# Side-chain edits to a nanobody against mitomycin resistance protein

The site considered here on the bacterial mitomycin resistance protein poses a mixed chemical problem: its helices and loops expose aliphatic and aromatic side chains beside acidic ones, and covering a charged group costs the water around it.

Target sequence: MNPAKVDRKHLLHLTDLPNVGPACEKDLQRIGIRVAAQLRGRDAYDMYAQLCLRTGVLHDPCVIDVFLSITRFMQGEAPRPWWAFSAERKATLASEAPLSLG

Starting nanobody: QVQLVETGGGLVQPGGSLRLSCTASGFTIRDSILNWVRQAPGKGLEWLSSIVGITGRALYADSVKGRFTISRDNAKNTLYLQMNSLQPDDTAVYFCAKNSGYRGPGEFDYWGQGTQVTVSS

Folding the sequences together gives this model.
């Protein structure tokens, strides 16, 4: 859904999440996410790795940006477009350090 | 030309440790999914672990969780498997393998020659 149209009180389908369309919904289902509540406590980089391993192919890194947008939204942040996360993702991947939770 | 070369196998006593290496050429491990797979005598192939090169995130088979650690060094284009608490049933030829990219999960198009690991008292 376009982030500007997201209503936190009406998350009935995965496609009600910011930046999630039918293709992303199928990807989330492939990694065992069927409802928005299952995103709580999930890590976007782990989700991306699971998707790659489940499908056997390396997906476009902007998929990480979508996964960041929905996990942050479920943590309470305002819905934002996926490209707002690209700089953070690129910095994290460039460091090759363990992903910080701190 | 794609190549994978395993090293670091050998004979070790039960409870011991080994580190296997897999040097890749002809492709960049950062842009790949890499795997460790083993074949015990008279048995089929057993998937052990996979790593997504770009994130460094990994998955493990239940049989090796907590004992084995997959890692990679993108600068050296090298994949590793640290094996701790080795037991006799870990005796096998260990292979590194690269995902095909379009044949689905568990479909590997390039394999190393394998390295023998023997755990014996």
């Amino acid at each position: 859904m376009n982030p500007a149209k997201v209503d936190r009180k009406h998350l009935l389908h995965l496609t009600d999440l910011p930046n999630v369309g039918p293709a992303c919904e199928k990807d989330l289902q492939r990694i065992g996410i069927r409802v928005a509540a299952q995103l709580r406590g999930r890590d976007a980089y782990d989700m991306y790795a699971q998707l790659c391993l489940r499908t056997g192919v390396l997906h476009d890194p902007c998929v990480i940006d979508v996964f960041l947008s929905i996990t942050r939204f479920m943590q309470g942040e305002a819905p934002r477009p996926w490209w707002a996360f690209s700089a953070e993702r690129k910095a994290t991947l460039a460091s090759e350090a363990p992903l910080s939770l701190g | 030309q794609v190549q994978l070369v395993e090293t670091g196998g050998g004979l070790v006593q039960p409870g011991g440790s080994l580190r296997l290496s897999c040097t890749a050429s002809g492709f960049t491990i950062r842009d790949s999914i890499l795997n460790w797979v083993r074949q015990a005598p008279g048995k089929g192939l057993e998937w052990l672990s996979s790593i997504v090169g770009i994130t460094g995130r990994a998955l493990y088979a239940d049989s090796v969780k907590g004992r084995f650690t997959i890692s990679r060094d993108n600068a050296k284009n090298t994949l590793y498997l640290q094996m701790n608490s080795l037991q006799p049933d870990d005796t096998a030829v260990y292979f590194c393998a690269k995902n095909s990219g379009y044949r689905g999960p568990g479909e590997f198009d390039y394999w190393g020659q394998g390295t023998q690991v023997t755990v014996s008292s």

All structures and effects described here were predicted and assessed at the interface by computation, not measured. Numbering is sequential along each chain and follows no antibody scheme. Edited positions belong to the binder, and each variant was made from the baseline, the best design up to that point.

## 1. Positions 33, 54 and 57

Changing I to S at position 33, I to Y at 54 and R to Y at 57 was predicted to be severely damaging. In the baseline, binder I33 lay against target C52 and V57, binder I54 met target L93, and binder R57 formed salt bridges with target D43 and D46. The variant could not be placed reliably, although tyrosine would lack the charge for those bridges.

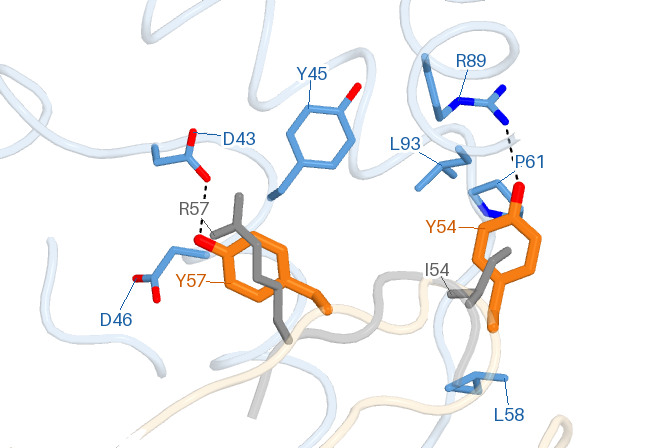
R to Y at position 57 and I to Y at 54 near target D43, D46 and L93, with old side chains gray, new ones orange and target residues blue. These views use one predicted model apiece and draw its polar contacts as dashes; some don't hold up in repeat predictions, and the text doesn't count them.

## 2. Positions 33, 52 and 54

With I to Y at position 33, V to I at 52 and I to L at 54, the variant scored far below the baseline. Binder V52 had rested against target A49 and L53. Added bulk may have disturbed the fit, but no dependable pose emerged.

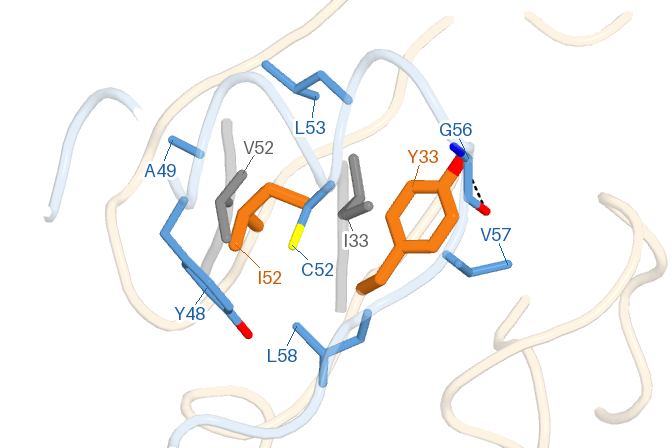
I to Y at position 33 and V to I at 52, beside target A49, C52, L53 and V57.

## 3. Positions 57, 99 and 102

For R to S at position 57, N to R at 99 and Y to W at 102, the predicted effect was strongly negative. Binder N99 and Y102 had only grazed target G56 and V57, respectively. The new contacts were uncertain, so losing the salt bridges of binder R57 is only a plausible cause.

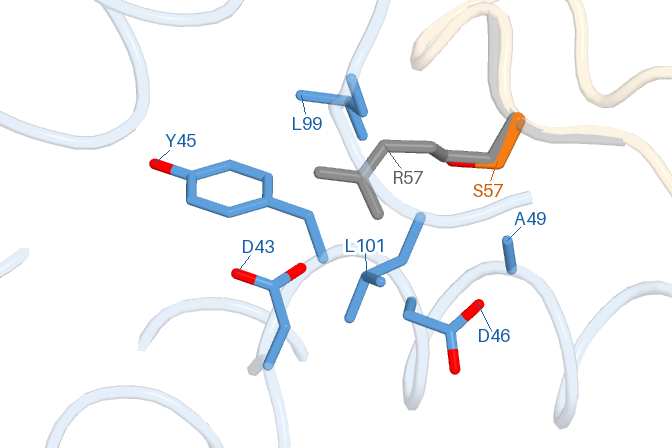
R to S at position 57, near target D43, Y45 and D46.

## 4. Positions 55, 57, 99 and 105

A variant combining T to S at position 55, R to K at 57, N to T at 99 and P to D at 105 was predicted to bind far worse. Binder T55 had contacted target Y48, and binder P105 target R54 and T55. Lysine preserved the positive charge, yet this combination had no reliable placement.

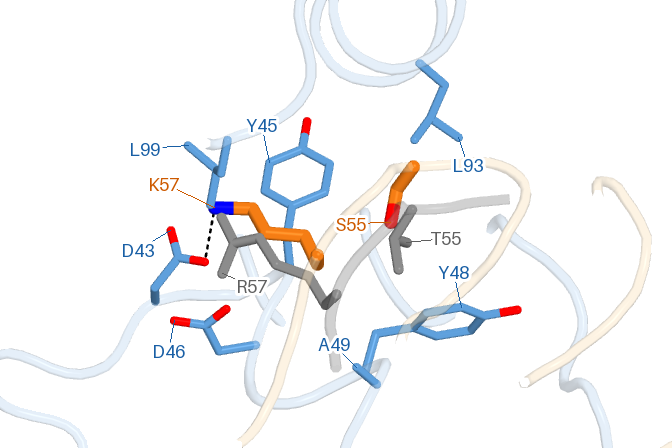
R to K at position 57 and T to S at 55, with target D43, D46 and Y48.

## 5. Positions 33, 54, 55 and 59

Together, I to V at position 33, I to A at 54, T to V at 55 and L to G at 59 were predicted to be harmful. Side chains facing target C52, V57, L93 and L53 became smaller, perhaps leaving nonpolar surface uncovered, but the pose was unresolved.

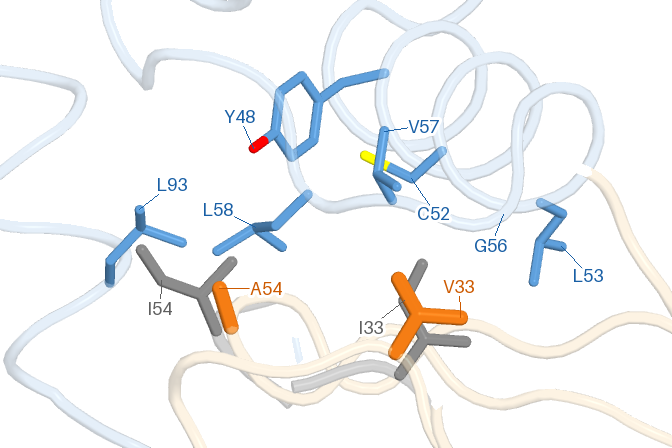
I to V at position 33 and I to A at 54, near target C52, V57 and L93.

## 6. Positions 33, 50 and 54

The edits I to L at position 33, S to Y at 50 and I to H at 54 had a large negative predicted effect. Binder S50 had just reached target L53. Crowding there, or a polar ring beside target L93, could have contributed, though the modelled arrangement was too uncertain to tell.

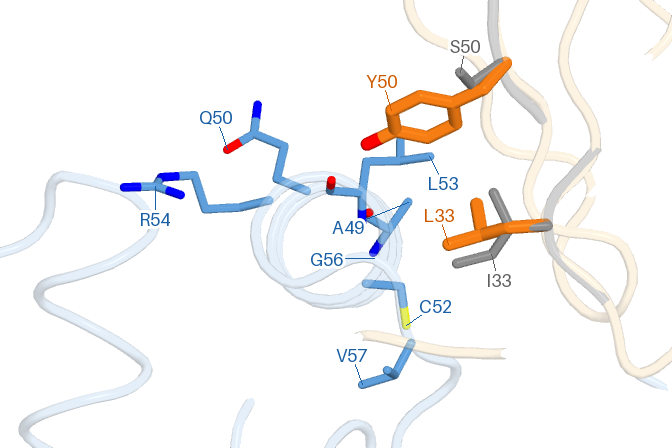
I to L at position 33 and S to Y at 50, laid onto the baseline pose beside target C52, L53 and V57.

## 7. Positions 31, 52 and 55

Changing D to V at position 31, V to E at 52 and T to L at 55 gave a variant that scored below the baseline. Binder D31 had brushed target L58. No trustworthy pose was obtained, but a carboxylate at binder position 52 would probably suit nonpolar target A49 and L53 poorly.

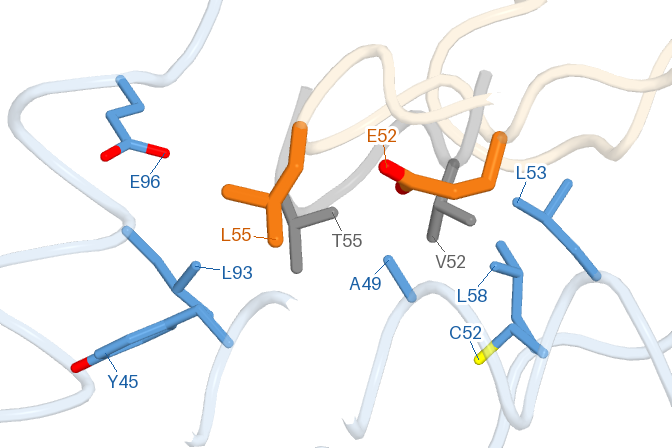
T to L at position 55 and V to E at 52, with target Y45, A49 and L53.

## 8. Positions 52, 57 and 105

The combination of V to F at position 52, R to W at 57 and P to S at 105 was predicted to be very harmful. Large rings replaced both a compact contact with target A49 and L53 and the charged partner of target D43 and D46. Where they would settle remained unclear.

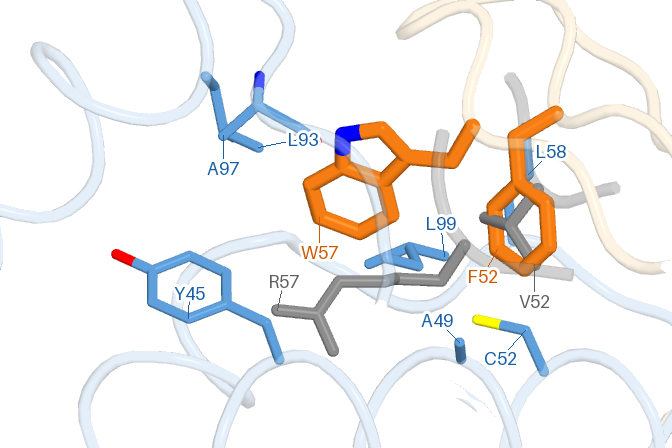
R to W at position 57 and V to F at 52, near target Y45, A49 and C52.

## 9. Positions 55, 100 and 105

With T to V at position 55, S to D at 100 and P to G at 105, the variant scored above the baseline and replaced it. Binder V55 kept the contact with target Y48 and added target A49, while binder D100 and G105 made no persistent contact. Exchanging a hydroxyl for a methyl plausibly suited this nonpolar patch, but the edit was not isolated and had not rescued variant 5.

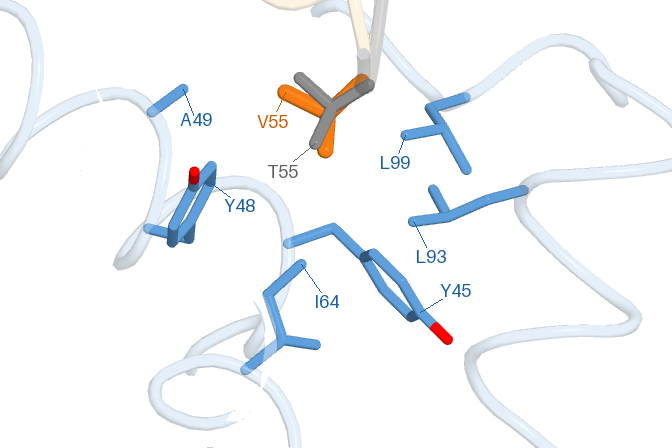
T to V at position 55, beside target Y45, Y48 and A49.

## 10. Positions 30, 32, 99 and 101

For R to I at position 30, S to F at 32, N to Q at 99 and G to M at 101, the predicted effect was negative. Binder M101 settled against target V57 and L58. Meanwhile, binder I33 traded target V57 for L53, binder V55 traded target A49 for L93, and binder I54 lost target L93. This rearrangement may have outweighed the added packing.

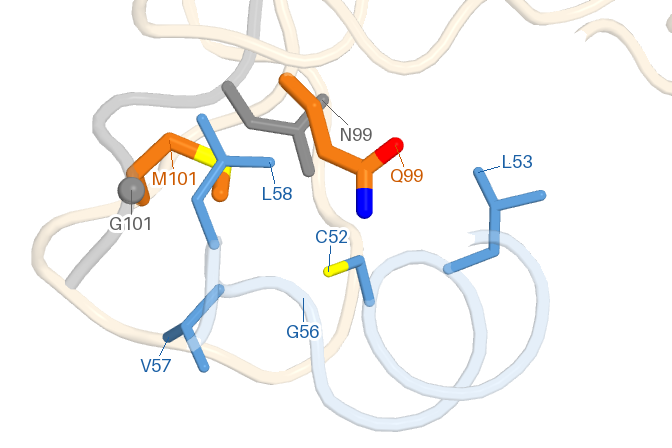
G to M at position 101 and N to Q at 99, with target G56, V57 and L58.

## 11. Positions 55, 101 and 104

Introducing V to D at position 55, G to T at 101 and G to E at 104 was predicted to be highly damaging. A charge replaced the valine against target Y48 and A49, and both glycines near target G56 gave way to larger residues. Either change could be costly, but the pose was undetermined.

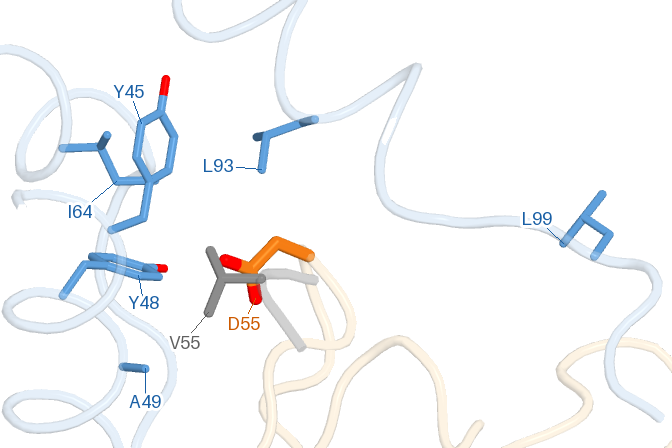
V to D at position 55, near target Y45, Y48 and A49.

## 12. Positions 54, 107 and 108

The variant carrying I to L at position 54, E to R at 107 and F to M at 108 was predicted to bind better and became the baseline. The pose shifted: binder L54 reached target Y48 and P61 as well as L93, and binder N99 gained a hydrogen bond to the target G56 backbone. Leucine's branching may have fitted better here, although variant 2 also contained it. Binder R107 and M108 lacked lasting contacts but could have acted indirectly.

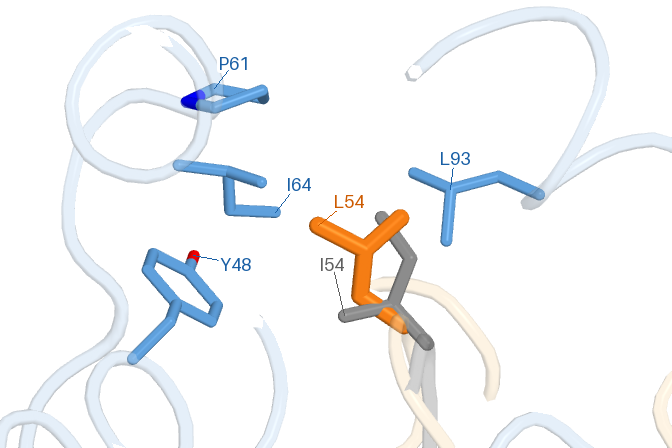
I to L at position 54, among target Y48, P61, I64 and L93.

## 13. Positions 32, 53, 56 and 102

The edits S to A at position 32, G to V at 53, G to N at 56 and Y to D at 102 were predicted to be advantageous and were carried forward. Binder A32 still skimmed target L58, binder N56 now brushed target L99, and binder V53 and D102 had no stable partner. Binder L54 and L59 lost their packing with target P61 and L53, respectively. These contacts do not explain the gain.

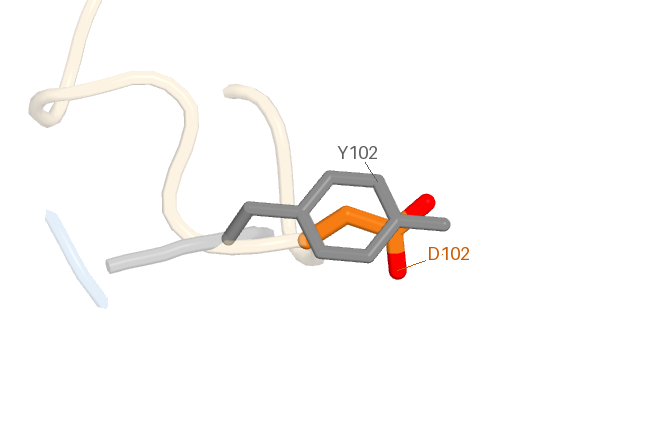
Y to D at position 102, with no target residue near enough to draw.

## 14. Positions 30, 50 and 52

With R to S at position 30, S to I at 50 and V to I at 52, the variant scored far below the baseline. Binder I50 and L59 gained packing against target L53, and binder I52 retained target A49, C52 and L53. Binder position 30 lost light contact with target L93 and A94, and binder I33 lost target G56. Such modest changes leave the size of the decline unexplained.

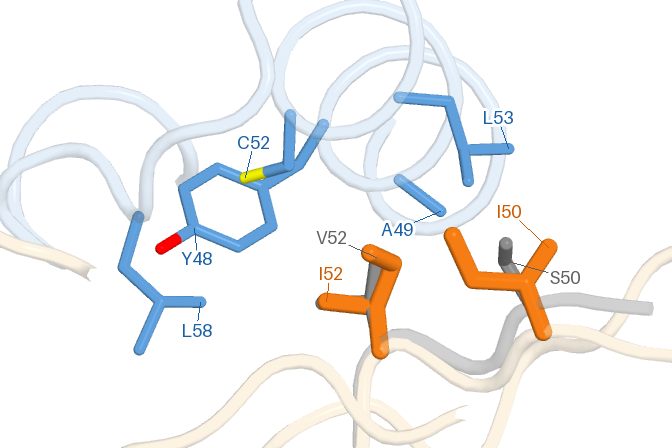
V to I at position 52 and S to I at 50, beside target A49, C52 and L53.

## 15. Positions 50, 54 and 56

Changing S to W at position 50, L to K at 54 and N to M at 56 had a strongly negative predicted effect. Binder W50 pressed against target L53, but binder position 54 exchanged target Y48 and L93 for L58 and P61. Target G56 lost both its packing with binder I33 and its hydrogen bond with binder N99. These losses plausibly exceeded any gain from tryptophan.

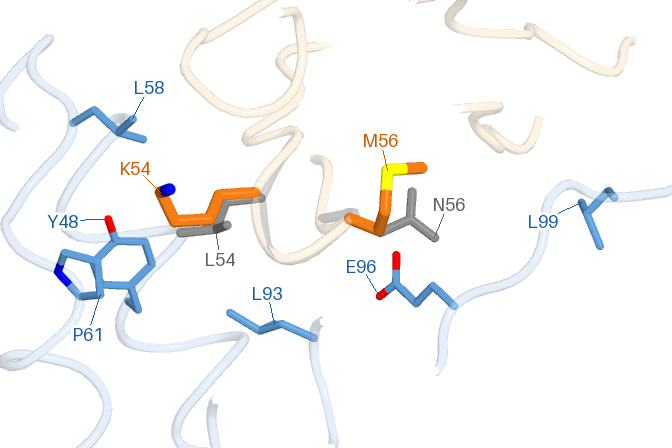
L to K at position 54 and N to M at 56, with target Y48, L58, P61 and L93.

## 16. Positions 31, 55 and 57

A variant with D to S at position 31, V to I at 55 and R to E at 57 was predicted to bind far worse. Binder E57 put a negative charge near target D43 and D46, probably turning attraction into repulsion. Binder I55 added target L93, but binder L54 lost target Y48 and L93, and binder I33 lost target L58, so disturbed packing may also have mattered.

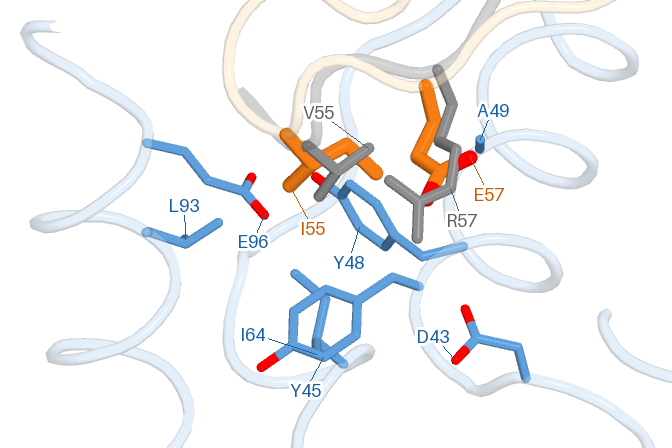
V to I at position 55 and R to E at 57, near target D43, Y45, Y48 and L93.

## Final design and target preferences

Variant 13, which accumulated the edits of variants 9, 12 and 13, was best overall. It scored far above the starting nanobody, with a confidently predicted interface.

Final sequence: QVQLVETGGGLVQPGGSLRLSCTASGFTIRDAILNWVRQAPGKGLEWLSSIVVLVNRALYADSVKGRFTISRDNAKNTLYLQMNSLQPDDTAVYFCAKNDGDRGGGRMDYWGQGTQVTVSS

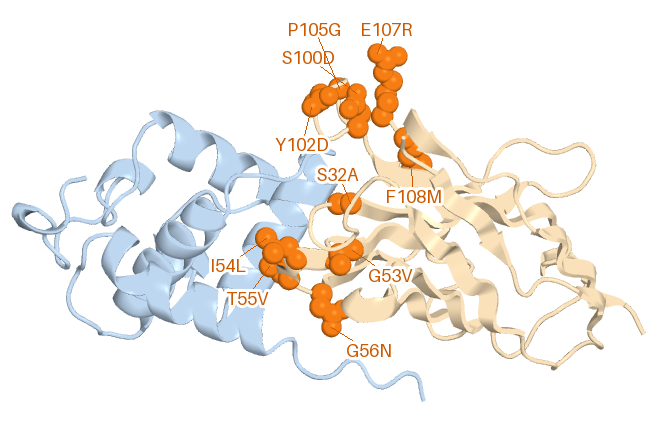
The final complex, with the target pale blue, the binder pale orange and side chains differing from the start as orange spheres.

The predictions favor an aliphatic binder surface in CDR1 and CDR2: I33 against target C52 and G56 through L58, V52 against target A49, C52 and L53, L54 against target Y48 and L93, and V55 against target Y45, Y48 and A49. Beside it, they favor binder R57 paired with target D43, and binder N99 in CDR3 hydrogen-bonded to the target G56 backbone. From the binder framework, R72 contacted target L99 and N74 hydrogen-bonded to target E96.

The predictions disfavored variants that put charge at binder positions 52, 54 or 55, enlarged positions 50 or 52, or replaced binder I33 or R57, even conservatively. Because edits always came in groups, these preferences are inferred from combinations, and none was established for a single side chain.